# Fitting a minibinder to a lumazine-binding protein

A proline sits in a loop of the lumazine-binding protein from Rheinheimera, at a site it shares with greasy side chains and several aspartates. Here a 94-residue minibinder is varied against that surface. Every structure and outcome below is a computer prediction, and none comes from an experiment.

Target sequence: MKSFVLSVALLFAFNSVPAKAQSTDAELVQQVIQSAYIDGFANLVDISAMERGFHPSFEVLRLKDGNVEKTPIAHWIAGAKKRVENAAGAAPQIIYTGKYLQLDVTGSVAVSKLEVYKSDKLAYTDYLSLYKFDEGWRIVSKVSHSH

Starting binder: SQLKKILADFGKAVADKKLSLAKRLEYKRYYTRRLGVYLRANGADDLAKKAQAKLKAMSVEEVAKKLAPKDFDGIKEIFKGDPESVKILDKLLS

Predicted starting complex, target first:
Amino acid sequence: MKSFVLSVALLFAFNSVPAKAQSTDAELVQQVIQSAYIDGFANLVDISAMERGFHPSFEVLRLKDGNVEKTPIAHWIAGAKKRVENAAGAAPQIIYTGKYLQLDVTGSVAVSKLEVYKSDKLAYTDYLSLYKFDEGWRIVSKVSHSH
Amino acid sequence: SQLKKILADFGKAVADKKLSLAKRLEYKRYYTRRLGVYLRANGADDLAKKAQAKLKAMSVEEVAKKLAPKDFDGIKEIFKGDPESVKILDKLLS
Repeated sequence: MKSFVLSVALLFAFNSVPAKAQSTDAELVQQVIQSAYIDGFANLVDISAMERGFHPSFEVLRLKDGNVEKTPIAHWIAGAKKRVENAAGAAPQIIYTGKYLQLDVTGSVAVSKLEVYKSDKLAYTDYLSLYKFDEGWRIVSKVSHSH
Repeated sequence: SQLKKILADFGKAVADKKLSLAKRLEYKRYYTRRLGVYLRANGADDLAKKAQAKLKAMSVEEVAKKLAPKDFDGIKEIFKGDPESVKILDKLLS
């Protein structure tokens, strides 16, 4: 074990450039949120990205009148499909963007704080939680503040 | 074709001088993603990846110039030196 570790260190010391090309878990988490939540759910560009990036157990947790209301991912996907059908190919008047304020990763757990803008106006501050599954990072919960 | 409509709407949005630069950039990101989704839905996954990467690297003004021609020559020129991508684009534009 000790001799093997030294040998690996020497190899990296001579040819360490490949280690700089790796995507971090924070970058991967942001890519999942961008594709599934912003491009998929918010902007309705890629509904299939919702199915890849949200875990089947995902729920939105809303505080309403002192209680927590839960909306499962299946309802979000169904609603997104209906909104695409209702738009009938019409160009969007409102485009959503995300500004990532925090991306905290510990092992296979992540939390992201992001601001969501309707065009140039701040609309939501979201807190998203993720796990890293065998197939990759997936979003498992969302709590939010409406501005 | 549906591809023609996407490209026409894309070009119109990014060339609109009445919009702020920030808004034109928002439309560039939106339509780049919409184009990629359309191409993947039509079995052109490699072209979708290439198109998104190339359009993301271009400025709003560069995209506006490429999408201005009504015959769609500008989008095909983005793939200069990649005749397979041009062939697929021609097929989907027909």

Substitutions always refer to the binder. Each step is made on, and compared with, the parent sequence, meaning the best design so far.

## The face of helix 2

Q: What does p.Arg33His do, given that Arg33 forms a salt bridge with target Asp39?

A: Predicted binding is weaker, and the variant has no reliable placement. Histidine is shorter and mostly uncharged, so it probably cannot maintain the bridge.

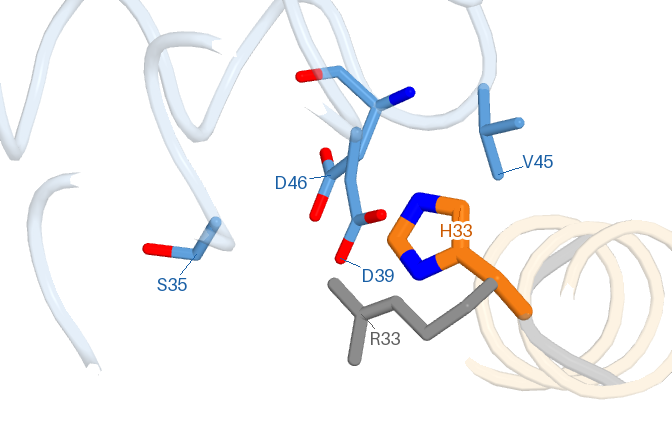
An overlay shows p.Arg33His by target Asp39 and Asp46, with the old side chain gray, the new one orange and target residues blue. Throughout, dashed lines are the polar contacts of just the one model drawn; a bond that most other predictions lack is treated as absent in the text.

Q: Tyr27 hydrogen-bonds to the backbone of target Pro92 and rests on Ile95. How does p.Tyr27Ile fare?

A: It is expected to be a weaker binder. Its position on the target is uncertain, plausibly because isoleucine has no hydroxyl to offer the loop's backbone.

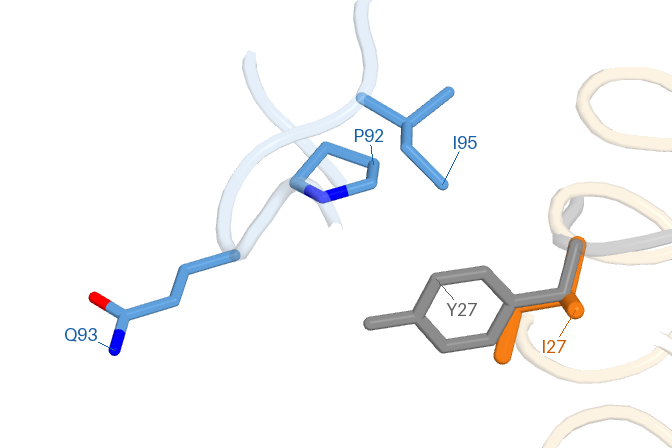
An overlay shows p.Tyr27Ile with target Pro92, Gln93 and Ile95.

Q: What follows from p.Val37Lys, where valine lies against target Val45 and Asp46?

A: Predicted binding weakens, with no dependable pose. Despite the nearby acid, a flexible charged chain may be a poor substitute for nonpolar packing.

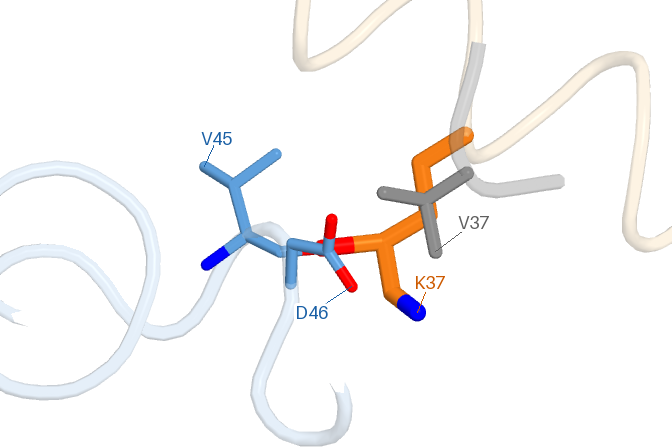
The substitution p.Val37Lys is shown beside target Val45 and Asp46.

## Helix 1 and the flanks of the site

Q: Lys5, in helix 1, has no lasting contact with the target. What is the effect of p.Lys5Ser?

A: The variant is expected to be a weaker binder and cannot be placed with confidence. The contacts do not explain why.

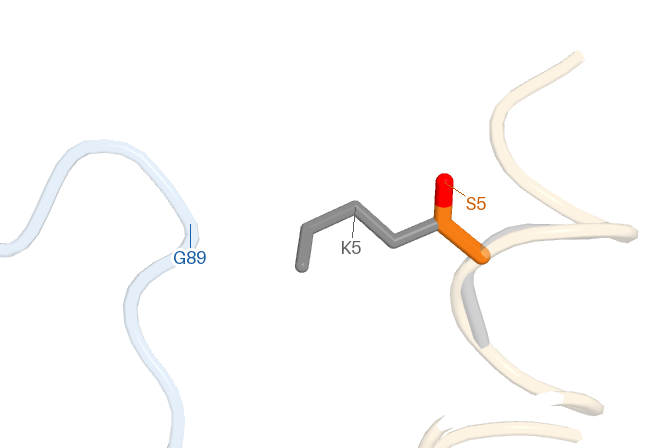
An overlay shows p.Lys5Ser with target Gly89.

Q: And p.Arg34Asn, at a helix 2 residue that leans on target Val45?

A: Predicted binding is weaker, and no clear arrangement emerges. Asparagine may be too short to cover the valine as arginine's hydrocarbon stem does.

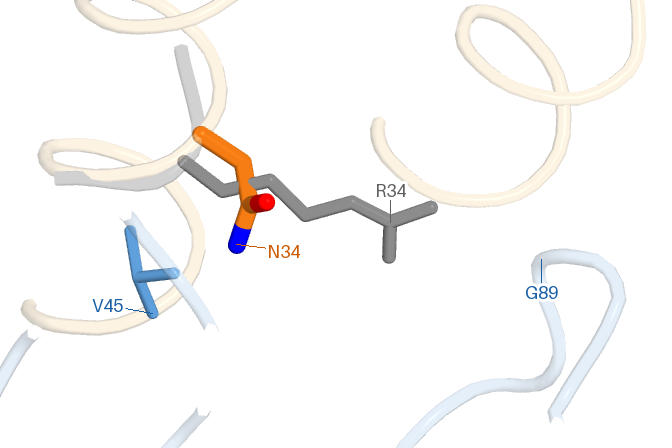
An overlay shows p.Arg34Asn with target Val45 and Gly89.

Q: Lys23, in helix 2, only grazes target Gln93 and Ser119. What comes of p.Lys23Met?

A: Stronger binding is predicted, and this becomes the parent sequence. Met23 settles against target Ser119 and Asp120, perhaps because an uncharged chain is easier to bury. The binder shifts: Asp9 meets target Ala91, Tyr30 reaches Asn43, and Glu26 trades Ser119 for Thr97.

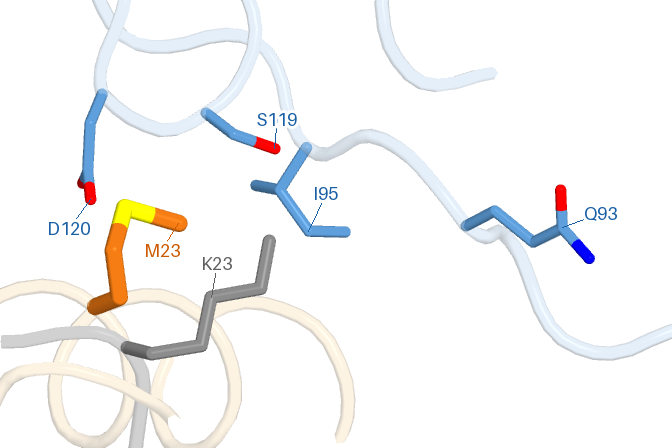
The substitution p.Lys23Met is shown with target Gln93, Ile95, Ser119 and Asp120.

Q: Lys5 now skims the target loop around Ala90, Met23 touches target Ser119 and Asp120, and Val37 touches target Asp46. What about p.Lys5Arg/p.Met23Ser/p.Val37Leu?

A: This is expected to be a stronger binder, and all three are carried forward. Ser23 and Ser20 hydrogen-bond to target Asp120, and Glu26 to target Gln34. Arg5 and Leu37 make no persistent contact, and Asp9 and Tyr30 lose some packing. The hydrogen bonds may outweigh those losses, but no single substitution can be credited.

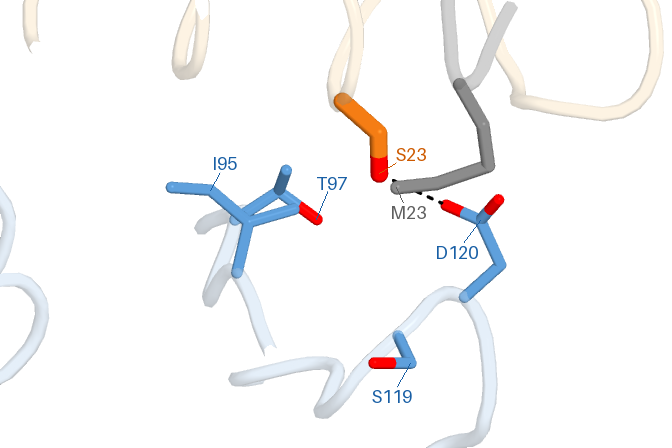
The substitution p.Met23Ser is shown with target Ile95, Ser119 and Asp120.

## The Pro92 and Asp120 loops

Q: Tyr30, in helix 2, spans target Val45 and Pro92. What happens with p.Tyr30Ile?

A: Predicted binding is far weaker, leaving no trustworthy pose. A smaller, branched side chain probably cannot span the two loops as the ring does.

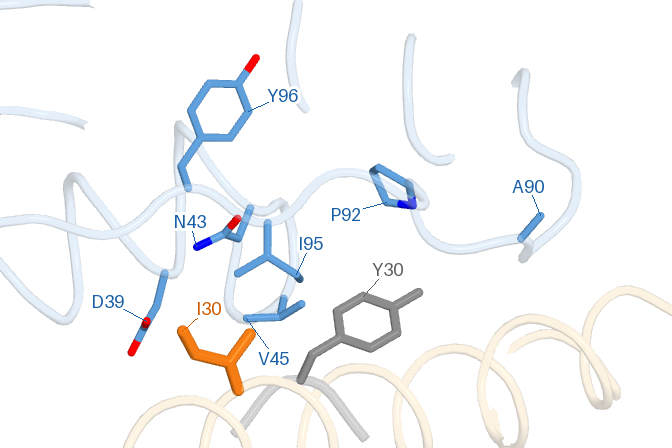
The substitution p.Tyr30Ile is shown with target Asn43, Val45, Pro92 and Ile95.

Q: How does p.Ser23Gln affect a position that hydrogen-bonds to target Asp120?

A: A much weaker binder is expected, and its placement is unresolved. In this background, the longer side chain may disrupt the close approach to Asp120.

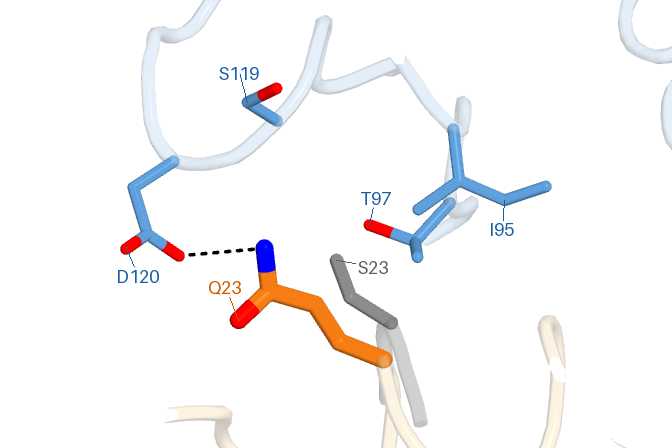
The substitution p.Ser23Gln is shown with target Ile95, Ser119 and Asp120.

Q: What does p.Ser23Gln/p.Tyr30Ile do, altering the link to target Asp120 and the ring on Val45 and Pro92 together?

A: Predicted binding is far weaker. The binder slides, putting Ile30 on target Asn43 and Ile95, while Gln23 has no stable partner and Ser20 lets go of Asp120. New packing elsewhere apparently does not compensate.

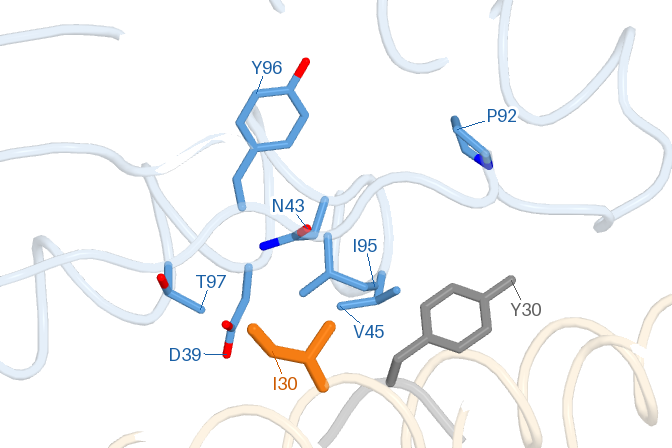
The substitution p.Tyr30Ile is shown with target Asn43, Val45, Pro92 and Ile95.

Q: Ser23 bonds to target Asp120, and Arg34 now bonds to the backbone of target Gly89. What results from p.Ser23Gln/p.Arg34Lys?

A: Predicted binding is stronger, making this the parent sequence. Gln23 lies across target Ile95, Ser119 and Asp120, while Lys34 just brushes Val45. Tyr30 regains target Asn43 and Ile95, and Arg33 pairs with Asp39 again. Since Gln23 alone does poorly, Lys34 makes the difference here, perhaps by freeing the helix from Gly89. Lys34 is not tested by itself.

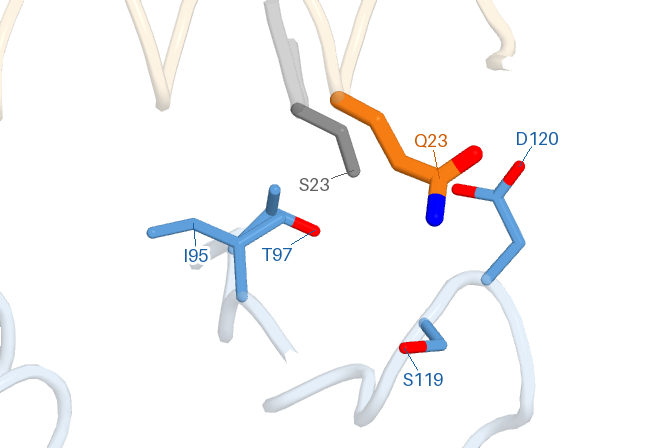
The substitution p.Ser23Gln is shown with target Ile95, Thr97, Ser119 and Asp120.

Q: Leu37 now rests on target Asp46. What does p.Leu37Val, a return to the starting residue, bring?

A: The variant is expected to be a far weaker binder, with no settled pose. Valine reaches Asp46 in earlier designs, so leucine's extra length or greater helix preference may matter in this background particularly.

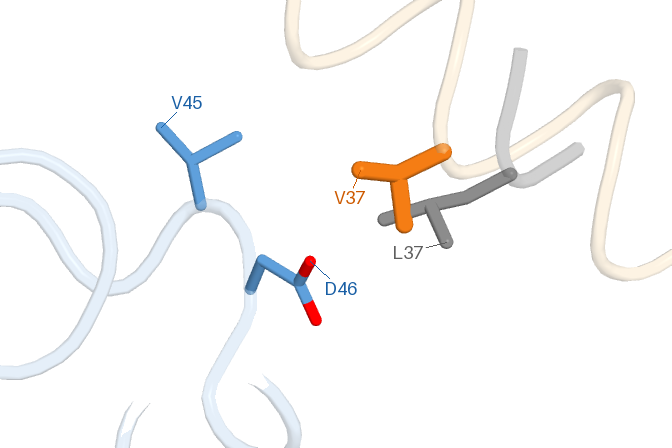
The substitution p.Leu37Val is shown beside target Val45 and Asp46.

Q: Gln23 covers target Ile95, Ser119 and Asp120, Tyr30 covers Asn43, Val45, Pro92 and Ile95, and Leu37 meets Asp46. How does p.Gln23Tyr/p.Tyr30Arg/p.Leu37Ala compare?

A: Much weaker binding is predicted, and the complex is ill-defined. Putting a charge on a largely nonpolar patch could contribute, but the three effects cannot be separated.

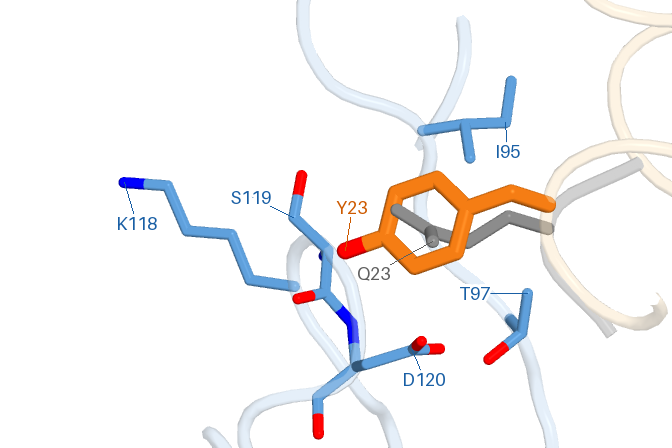
An overlay shows p.Gln23Tyr with target Ile95, Ser119 and Asp120.

Q: What does p.Gln23Trp alone do to the contact with target Ile95, Ser119 and Asp120?

A: Predicted binding is far weaker. The binder adopts a different pose, with Trp23 bonded to the backbone of target Glu51 and lying among Phe54, His55, Pro56, Ile73 and Ile77. The bulky ring probably fits badly at the original site.

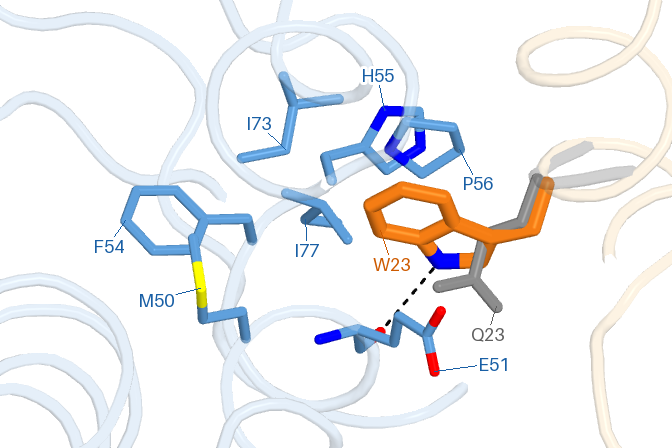
An overlay shows p.Gln23Trp with target Glu51, Phe54, Pro56 and Ile73.

Q: How does p.Tyr30Ile behave in this parent sequence, where the ring touches target Asn43, Val45, Pro92 and Ile95?

A: Again a far weaker binder is expected, without a credible pose. The ring's breadth seems to matter in both backgrounds.

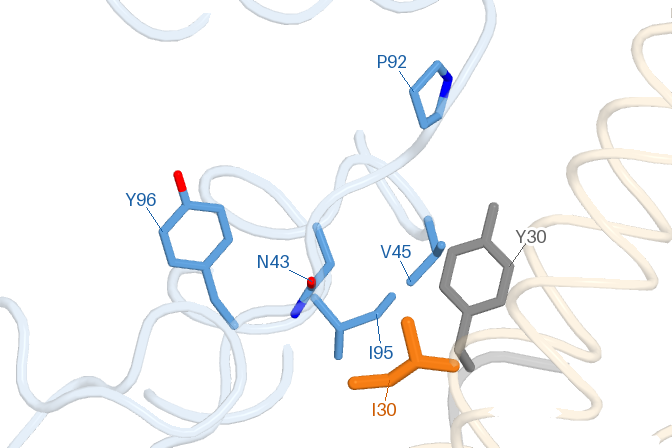
The substitution p.Tyr30Ile is shown with target Asn43, Val45, Pro92 and Ile95.

## From Ile95 to Asp39

Q: Gln23 sits on target Ile95, Ser119 and Asp120, Tyr27 holds Pro92 and Ile95, and Arg29 touches Gln34 and pairs with Asp39. What is the effect of p.Gln23Met/p.Tyr27Phe/p.Arg29Lys?

A: Predicted binding is much weaker. Met23 keeps only target Ser119, Phe27 keeps Ile95 but loses the backbone bond, and Lys29 disengages. Ser20 and Glu26 also lose hydrogen bonds, though Arg5 gains one to target Gly89. The net loss of polar contacts is a likely cause, with no one substitution isolated.

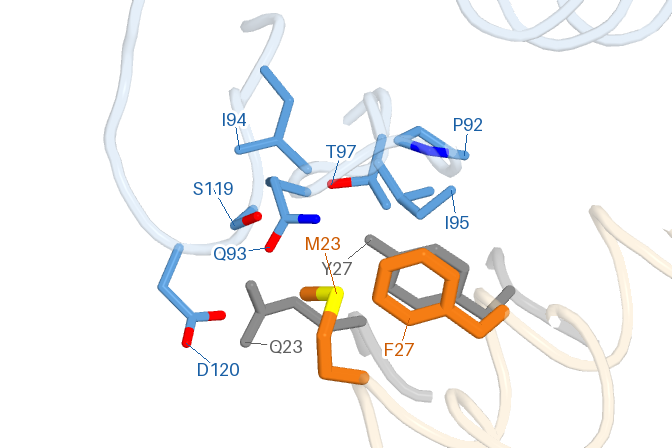
The substitutions p.Tyr27Phe/p.Gln23Met are shown with target Pro92, Ile95, Ser119 and Asp120.

Q: Both tyrosines contact target Pro92 and Ile95, and Tyr30 also reaches Asn43 and Val45. What about p.Tyr27Leu/p.Tyr30Ser?

A: This is expected to be a far weaker binder. In a different pose, Leu27 rests on target Pro92 and Ile95, while Ser30 bonds to Asp39 and touches Leu44. Together, the two rings probably help set the helix's orientation.

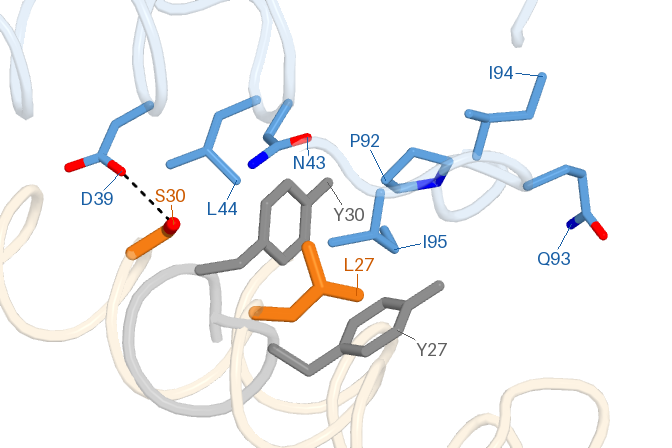
The substitutions p.Tyr27Leu/p.Tyr30Ser are shown with target Asp39, Leu44, Pro92 and Ile95.

Q: Arg33 pairs with target Asp39 and Asp46, bonds to Ser35 and touches Val45, close to the like charge of Arg52. What does p.Arg33Lys do?

A: Predicted binding is stronger, and the substitution is kept. Lys33 retains the bridge to target Asp39 and lies along Val45 and Asp46. It gives up the Ser35 bond and the Asp46 bridge but no longer crowds Arg52. Unlike histidine, it keeps the charge and reach, probably with less repulsion than arginine.

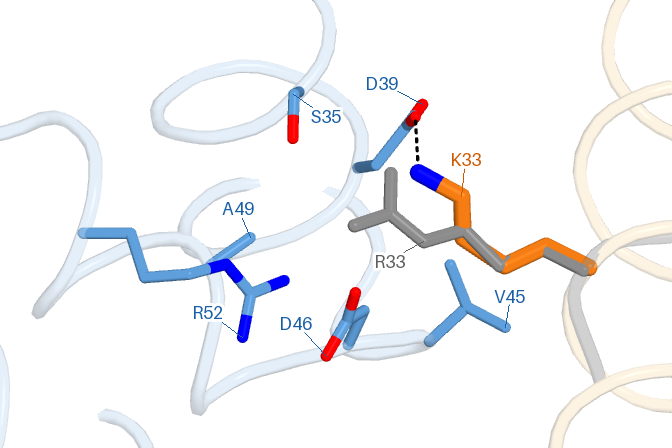
The substitution p.Arg33Lys is shown with target Ser35, Asp39, Asp46 and Arg52.

## The whole interface

The best design carries p.Lys5Arg/p.Lys23Gln/p.Arg33Lys/p.Arg34Lys/p.Val37Leu. Its interface is modelled with confidence, and its predicted binding is far stronger than that of the starting binder.

Final binder: SQLKRILADFGKAVADKKLSLAQRLEYKRYYTKKLGLYLRANGADDLAKKAQAKLKAMSVEEVAKKLAPKDFDGIKEIFKGDPESVKILDKLLS

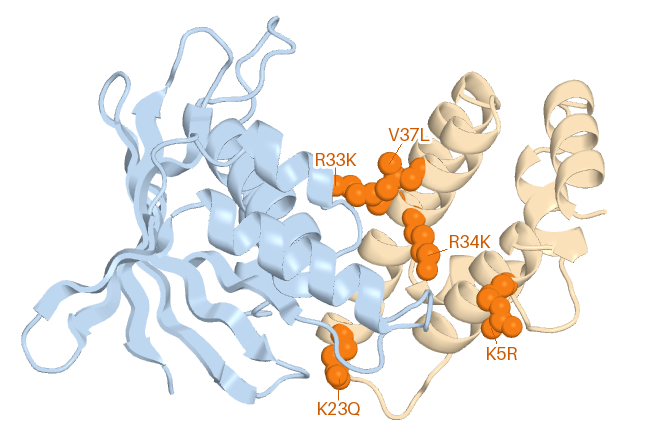
The final complex has the target in pale blue, the binder in pale orange and side chains that differ from the start as orange spheres.

The predictions favor an interface carried by helix 2, with two tyrosines at its center: Tyr27 bonds to the backbone of target Pro92, and Tyr30 spreads over target Asn43, Val45, Pro92 and Ile95. Target Asp39 suits long positive side chains, supplied by Arg29 and Lys33. Binder Lys34 and Leu37 cover target Val45 and Asp46. At the other end, Ser20 bonds to target Asp120 and Glu26 to target Gln34, while position 23 suits a modest, uncharged side chain, with glutamine favored when Lys34 accompanies it.

The predictions argue against replacing either tyrosine with something smaller, or placing tryptophan at 23, histidine at 33, asparagine at 34, or lysine at 37. They also caution against judging a substitution apart from its background, since Gln23 fares very differently with arginine and with lysine at 34.